Designing a minibinder for a Halovivax PIN-like protein

Our target is a DUF5615 family PIN-like protein from Halovivax, possibly a single domain of it. The site is a largely helical patch, rich in arginine.

The target sequence is: MTTPPLLLDEHVPRVLEHTFDSSGYETVRADERFEPGTDDEQLFAWCRANGHVLCSNDRDFVSMAEGHDHAGVLLYTDQAWVRTHPRDVLNTVDYVVAEFGSAGLDGQIVWLEAWRDAR

We start from this 63-residue minibinder: NSFFNLDLDNLTDDDLPRAVEQVIEEFKKQGIELSDDQPDKIFDIMYPIFKALKAYLDAKRAQ

Predicted complex (target, then binder):
């Protein structure tokens, strides 16, 4: 199964970033790839054009994703969970990717805690 | 080999990021005050060092 590349917003902690990277996900940080002040529409357009799935804790991306075509959004709310159990977060993302399969995550908004709990 | 309570001989590459974060958490428990962005800045310094050290030790054990 092919893992999608991930765009991580600036609030995704380094421990989670490197847990994804060590497992073989290609990761790009938004704050390294884009200039400060880049609006969310430009970020979504880039993700769609480059097949990157956005990973974030910011609920504002739900509203933006519903208004735009996108390559998928992985959302979480529990910052302590992602810092203290990054392998569990990784396993949850692996599960999501496997369940959507070759169809991929285009247009999907995924709440990671809900999928963690359903595993 | 143990560095900052990290057991590099028994730690997988997949677990190294969390193990480094645990060292930073221990600094906080000992009363070191960190601003909200400092844990990740410290992580950026520590993780490459421990990753390189683990790689060296893994290669040495393979000889």
């Amino acid at each position: 199964m092919t893992t999608p590349p991930l765009l991580l917003d600036e609030h995704v902690p380094r421990v989670l970033e490197h847990t994804f990277d060590s497992s073989g996900y290609e990761t790009v940080r938004a704050d390294e790839r884009f200039e400060p002040g880049t609006d969310d529409e430009q970020l979504f357009a880039w993700c769609r054009a480059n097949g990157h799935v956005l990973c974030s804790n910011d609920r504002d991306f739900v509203s933006m994703a519903e208004g735009h075509d996108h390559a998928g959004v992985l959302l979480y709310t529990d910052q302590a969970w992602v810092r203290t159990h990054p392998r569990d977060v990784l396993n949850t993302v692996d599960y999501v990717v496997a369940e959507f399969g070759s169809a991929g995550l285009d247009g999907q908004i995924v709440w990671l805690e809900a999928w963690r709990d359903a595993r | 080999n143990s560095f900052f309570n990290l057991d590099l001989d028994n730690l997988t590459d997949d677990d190294l990021p969390r193990a480094v974060e645990q060292v930073i958490e221990e600094f906080k428990k000992q009363g070191i005050e960190l601003s909200d962005d400092q844990p990740d800045k410290i992580f950026d310094i520590m993780y490459p060092i421990f990753k390189a050290l683990k790689a060296y030790l893994d290669a040495k054990r393979a000889q």

One side of the target site runs through Arg14, Val15, His18, Thr19 and Ser22, and the other from Arg83 to Asp88. The binder faces it with its first two helices. All structures and shifts in binding here are computed, and none has been checked by measurement. Each round modifies the baseline, the best design so far.

We begin with Asp13→Tyr/Pro17→Gln in the first helix. Asp13 grazes the target's Ser22, while Pro17 rests against its Val15 and His18. Computed binding goes down sharply, and no reliable bound structure emerges. The larger side chains may crowd the site, but we cannot separate their effects.

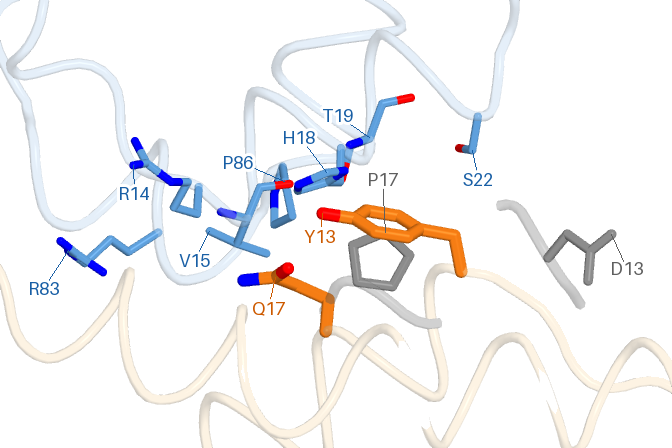
Pro17→Gln/Asp13→Tyr is overlaid on the earlier pose near target Val15, His18 and Ser22, with old side chains gray, new ones orange and target residues blue. Throughout, dashed lines are the polar contacts of just the one model drawn; the text counts only contacts that most of the models share.

Next is Asp36→Glu, at a loop position with no lasting target contact. Predicted binding is essentially unchanged. Glutamate makes no lasting contact either, so its extra length probably matters little. We keep the baseline.

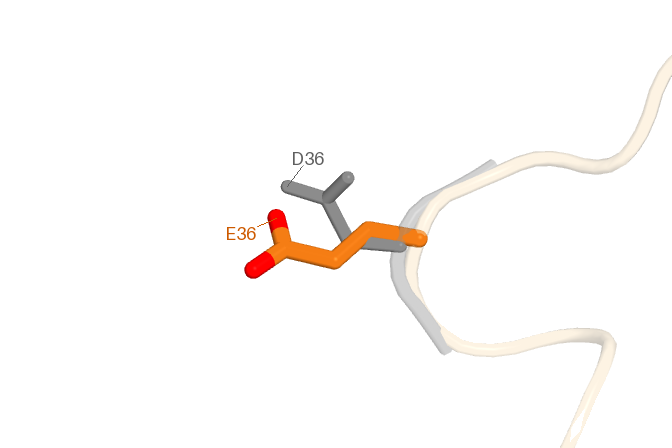
Asp36→Glu is shown, with no target residue near enough to draw.

Now take Asp36→Glu/Asp44→Glu. Asp36 is free of the target, whereas Asp44, in the second helix, lies against target Arg14 in a salt bridge. This is a much poorer predicted binder, with no dependable pose. Since Glu36 alone was neutral, suspicion falls on Glu44. It has the same charge as aspartate, but may reach too far.

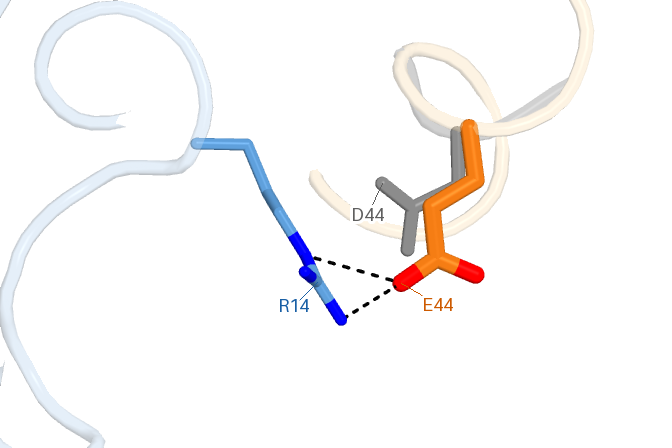
Asp44→Glu is shown beside target Arg14.

Thr12→Trp alters a loop residue that just brushes target Arg87. Computed binding drops steeply, and the binder cannot be placed with confidence. So slight a contact hardly explains this, though the large ring might disturb the loop leading into the first helix.

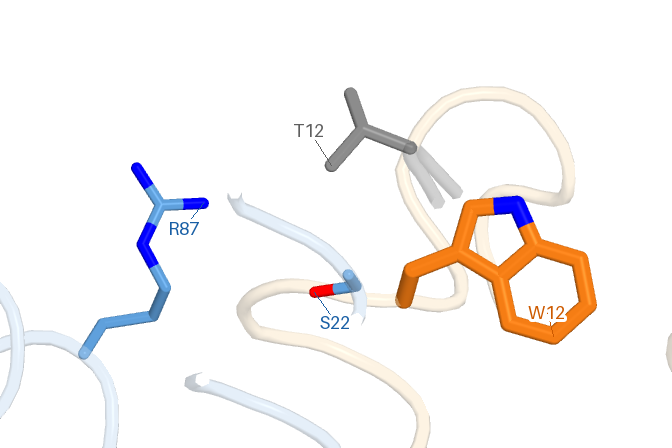
Thr12→Trp is laid onto the earlier pose near target Ser22 and Arg87.

In the second helix we try Pro39→Ile, where proline only skims target Arg83. The result is a far poorer predicted binder, without a trustworthy pose. Proline restricts the backbone, so its value may lie in shaping this end of the helix.

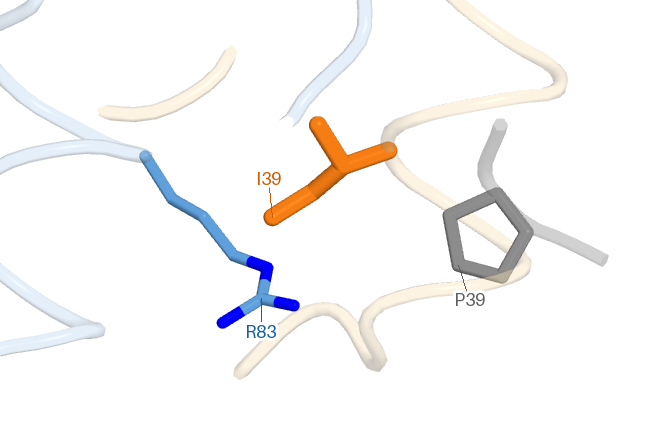
Pro39→Ile is shown near target Arg83.

The next round is Phe43→Val/Asp44→Glu. Phe43 lies across target Arg14, Val15 and His18, and Asp44 pairs with that same arginine. Computed binding goes far down, and the pose is uncertain. Valine offers less surface than the ring, but Glu44 is already suspect, so we cannot apportion the loss.

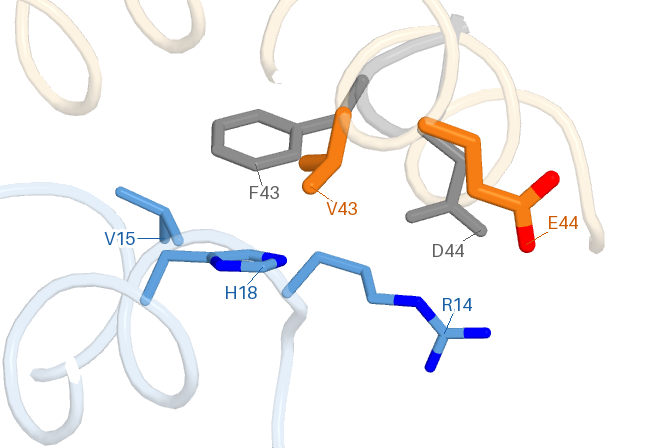
Phe43→Val/Asp44→Glu is superimposed on the earlier pose with target Arg14, Val15 and His18.

Pro17→Thr replaces the proline that sits against target Val15 and His18. It gives a much poorer predicted binder, again without a reliable placement. In this starting arrangement, a polar hydroxyl may be a poor substitute for proline's compact, nonpolar ring.

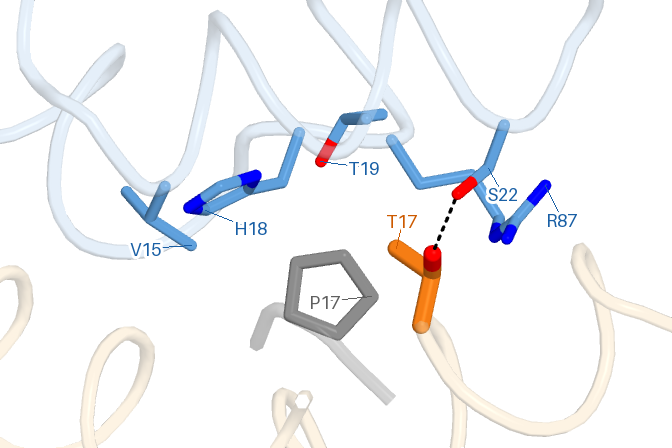
Pro17→Thr is shown among target Val15, His18, Thr19, Ser22 and Arg87.

With Phe43→Trp/Lys51→Arg, we change the ring covering target Arg14, Val15 and His18, and a second-helix lysine that grazes target Asp21. Computed binding falls a long way, and no convincing complex forms. Tryptophan may be too large for this spot, although Arg51 could contribute.

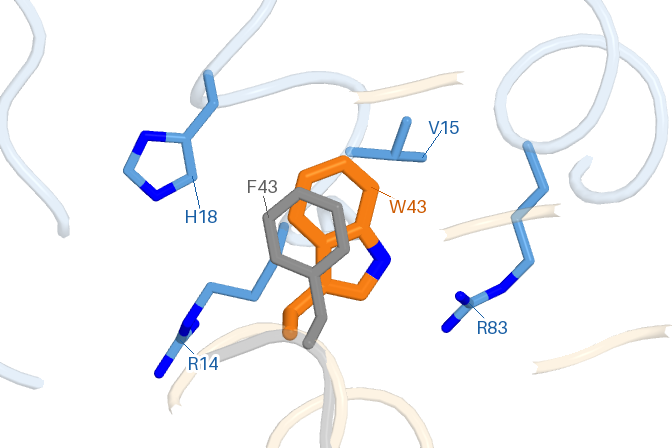
Phe43→Trp is overlaid on the earlier pose beside target Arg14, Val15, His18 and Arg83.

Back in the first helix comes Val20→Tyr, where valine has no persistent target contact. Computed binding goes up greatly, and this becomes the baseline. Tyrosine nestles against target Val15, Arg83 and Pro86 and hydrogen bonds to the Arg83 backbone. It likely succeeds by spanning both sides of the site, with a ring to cover nonpolar surface and a hydroxyl to meet a polar partner.

The pose shifts as well. The binder's Asp13 backbone now hydrogen bonds to target His18, its Leu16 leans on that histidine, and its Pro17 reaches target Arg87. In exchange, binder Asp14 loses its hydrogen bond to target Ser22, and both Asp14 and Asp15 let go of target Arg87.

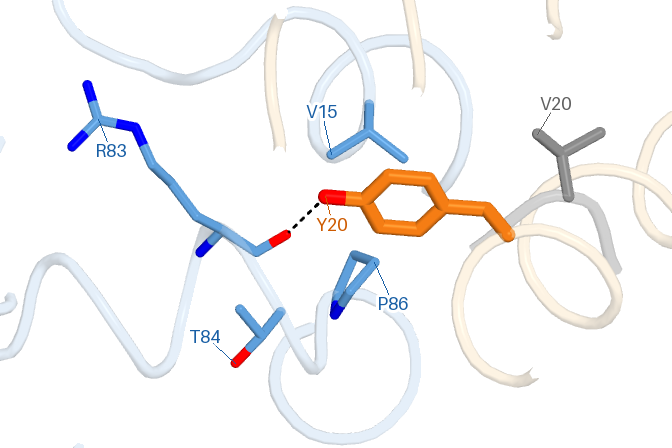
Val20→Tyr is shown with the old binder laid onto the new pose, near target Val15, Arg83, Thr84 and Pro86.

On this baseline we make Phe43→Leu, with the ring still against target Arg14, Val15 and His18. This is a far poorer predicted binder. Leucine touches the same residues, yet binder Asp13 loses its backbone hydrogen bond to target His18, and binder Leu16 and Pro17 lose their packing there. The flat ring may help seat the first helix against that histidine.

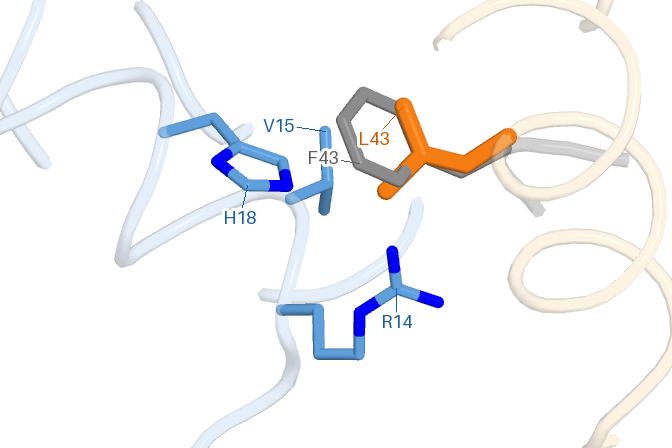
Phe43→Leu is shown against target Arg14, Val15 and His18.

Asp13→Met changes a residue that touches target His18 and Ser22 and hydrogen bonds to His18 through its backbone. Computed binding stays about level, so the baseline stands. Methionine keeps the bond and the His18 packing, while binder Asp14 takes over at Ser22. A backbone bond needs no particular side chain, which probably explains the tolerance.

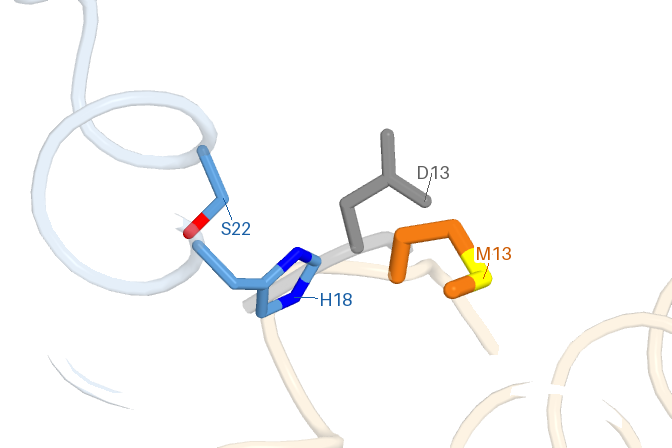
Asp13→Met is shown with target His18 and Ser22.

Then comes Glu21→Asn/Asp36→Asn. Since the shift, Glu21 in the first helix lies along target His85, Pro86 and Arg87, with a salt bridge to Arg87 and a hydrogen bond to its backbone. Asp36 only brushes target Arg83. Computed binding goes down heavily, leaving no dependable pose. Losing Glu21's charge and reach is the likelier cause, though both changes remove an acid near an arginine.

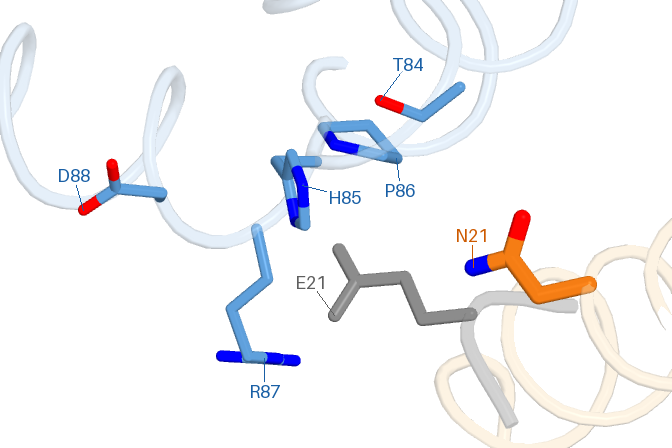
Glu21→Asn is shown near target Thr84, His85, Pro86, Arg87 and Asp88.

Pro39→Gln replaces a proline that now rests on target Thr84. We get a much poorer predicted binder. Glutamine only grazes target Arg83 and Thr84, and binder Asp40 stops packing against Arg83, although binder Asp36 gains a salt bridge there. As with isoleucine, the loss may reflect proline's role in shaping the helix.

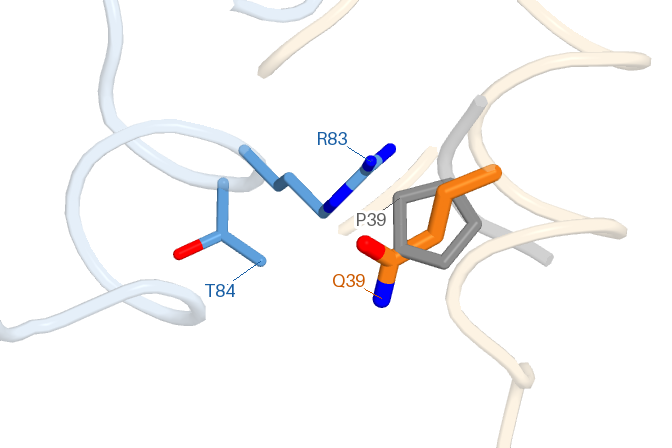
Pro39→Gln is shown beside target Arg83 and Thr84.

Now consider Asp14→Thr/Pro17→Thr in the first helix. Asp14 skims target Ser22, and Pro17 sits against target His18, Thr19 and Arg87. The pair makes a better predicted binder and is carried forward. Thr14 packs against Ser22, while Thr17 hydrogen bonds to Thr19 and touches Thr19, Pro86 and Arg87. Binder Pro39 leaves target Thr84.

Remember that Thr17 fared badly in the starting design. The shifted pose may now give its hydroxyl a partner, or Thr14 may be responsible for the gain. This round cannot tell us which.

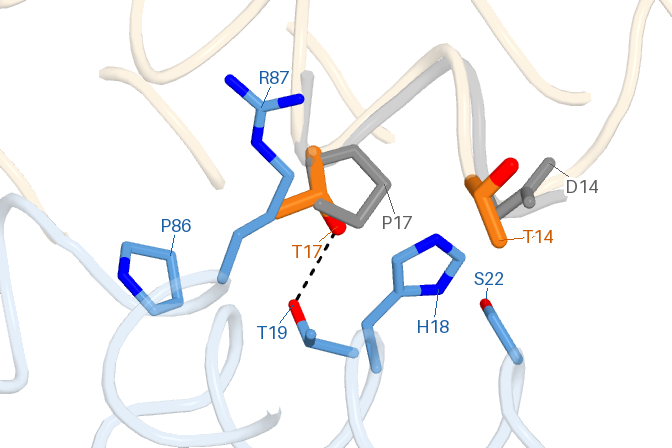
Pro17→Thr/Asp14→Thr is shown with target His18, Thr19, Ser22, Pro86 and Arg87.

We test Phe43→Val alone, again replacing the ring over target Arg14, Val15 and His18. Computed binding goes down sharply. Of these residues, valine reaches only Val15, and binder Asp13 and Thr14 lose their holds on target His18 and Ser22. Binder Asp36 and Asp40 gain polar contacts, but these apparently cannot make up for the missing ring.

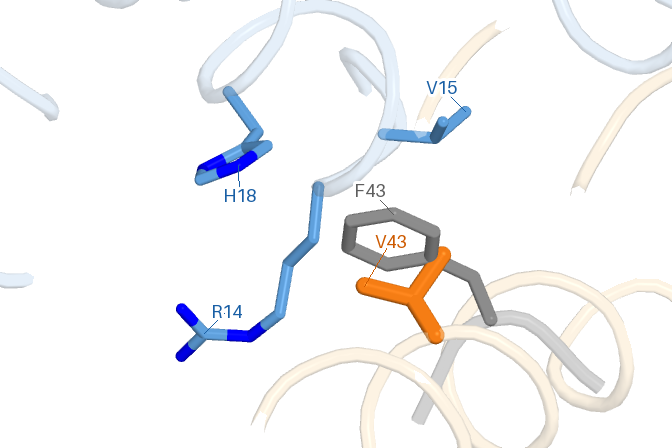
Phe43→Val is shown with target Arg14, Val15 and His18.

In Tyr20→Leu/Asp37→Asn, we replace the tyrosine bridging target Val15, Arg83 and Pro86, and a second-helix aspartate that just meets Arg83. The variant is a far poorer predicted binder and has no reliable pose. Leucine lacks tyrosine's reach and hydroxyl, a plausible explanation, though Asn37 may share the blame.

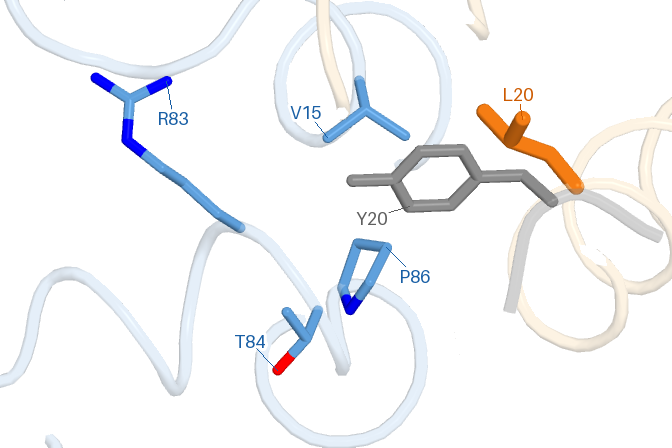
Tyr20→Leu is shown near target Val15, Arg83, Thr84 and Pro86.

Phe43→Met/Lys51→Arg changes the ring on target Arg14, Val15 and His18, along with a lysine that now brushes His18. Down goes computed binding, by a wide margin. Methionine retains only Val15, and Arg51 finds no lasting partner. Binder Asp13, Thr14 and Tyr20 all lose packing, despite new contacts from Asp36 and Asp40. The resemblance to the valine round points toward the lost ring, without clearing Arg51.

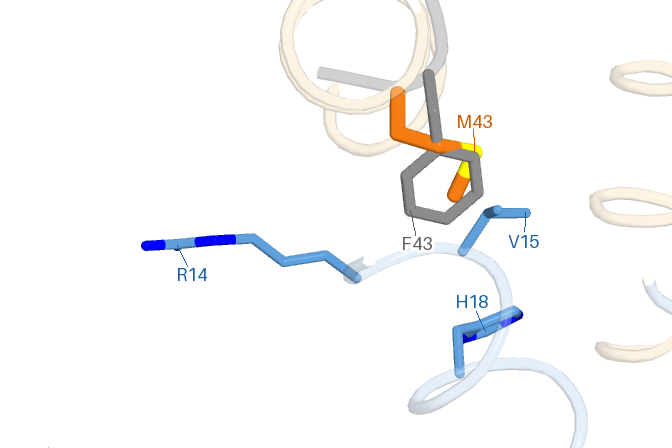
Phe43→Met is shown beside target Arg14, Val15 and His18.

The best design overall therefore carries Asp14→Thr/Pro17→Thr/Val20→Tyr. It is a far better predicted binder than the start, with a confidently modelled interface.

Its sequence is: NSFFNLDLDNLTDTDLTRAYEQVIEEFKKQGIELSDDQPDKIFDIMYPIFKALKAYLDAKRAQ

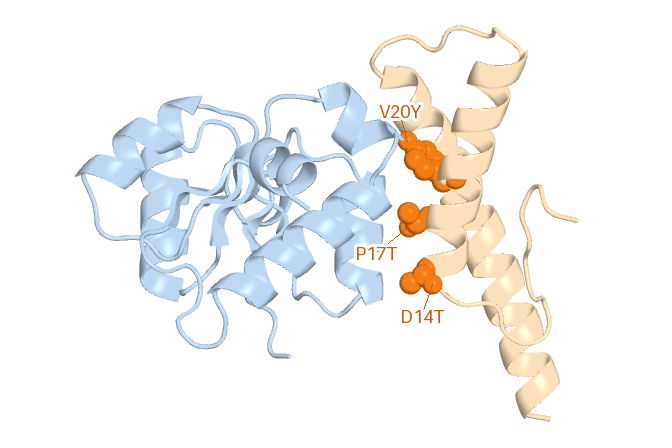
The whole final complex is shown with the target pale blue, the binder pale orange and the changed side chains as orange spheres.

So what does this target want? The predictions favor two aromatic anchors on the binder: tyrosine at 20, bridging target Val15, Arg83 and Pro86 with a hydrogen bond to the Arg83 backbone, and phenylalanine at 43, covering target Arg14, Val15 and His18. Around them, they favor acids facing arginines, with binder Glu21 at target Arg87 and binder Asp40 at target Arg83. With Tyr20 present, they favor the small, polar threonine pair at 14 and 17, meeting target Ser22 and Thr19. Binder position 13 holds target His18 through its backbone and accepts aspartate or methionine.

The predictions argue against replacing the binder's Phe43 or Pro39 and, at least in the starting pose, against a bulky ring at 12 or a longer acid at 44. They also caution against trading the packing around target His18 for an extra salt bridge elsewhere.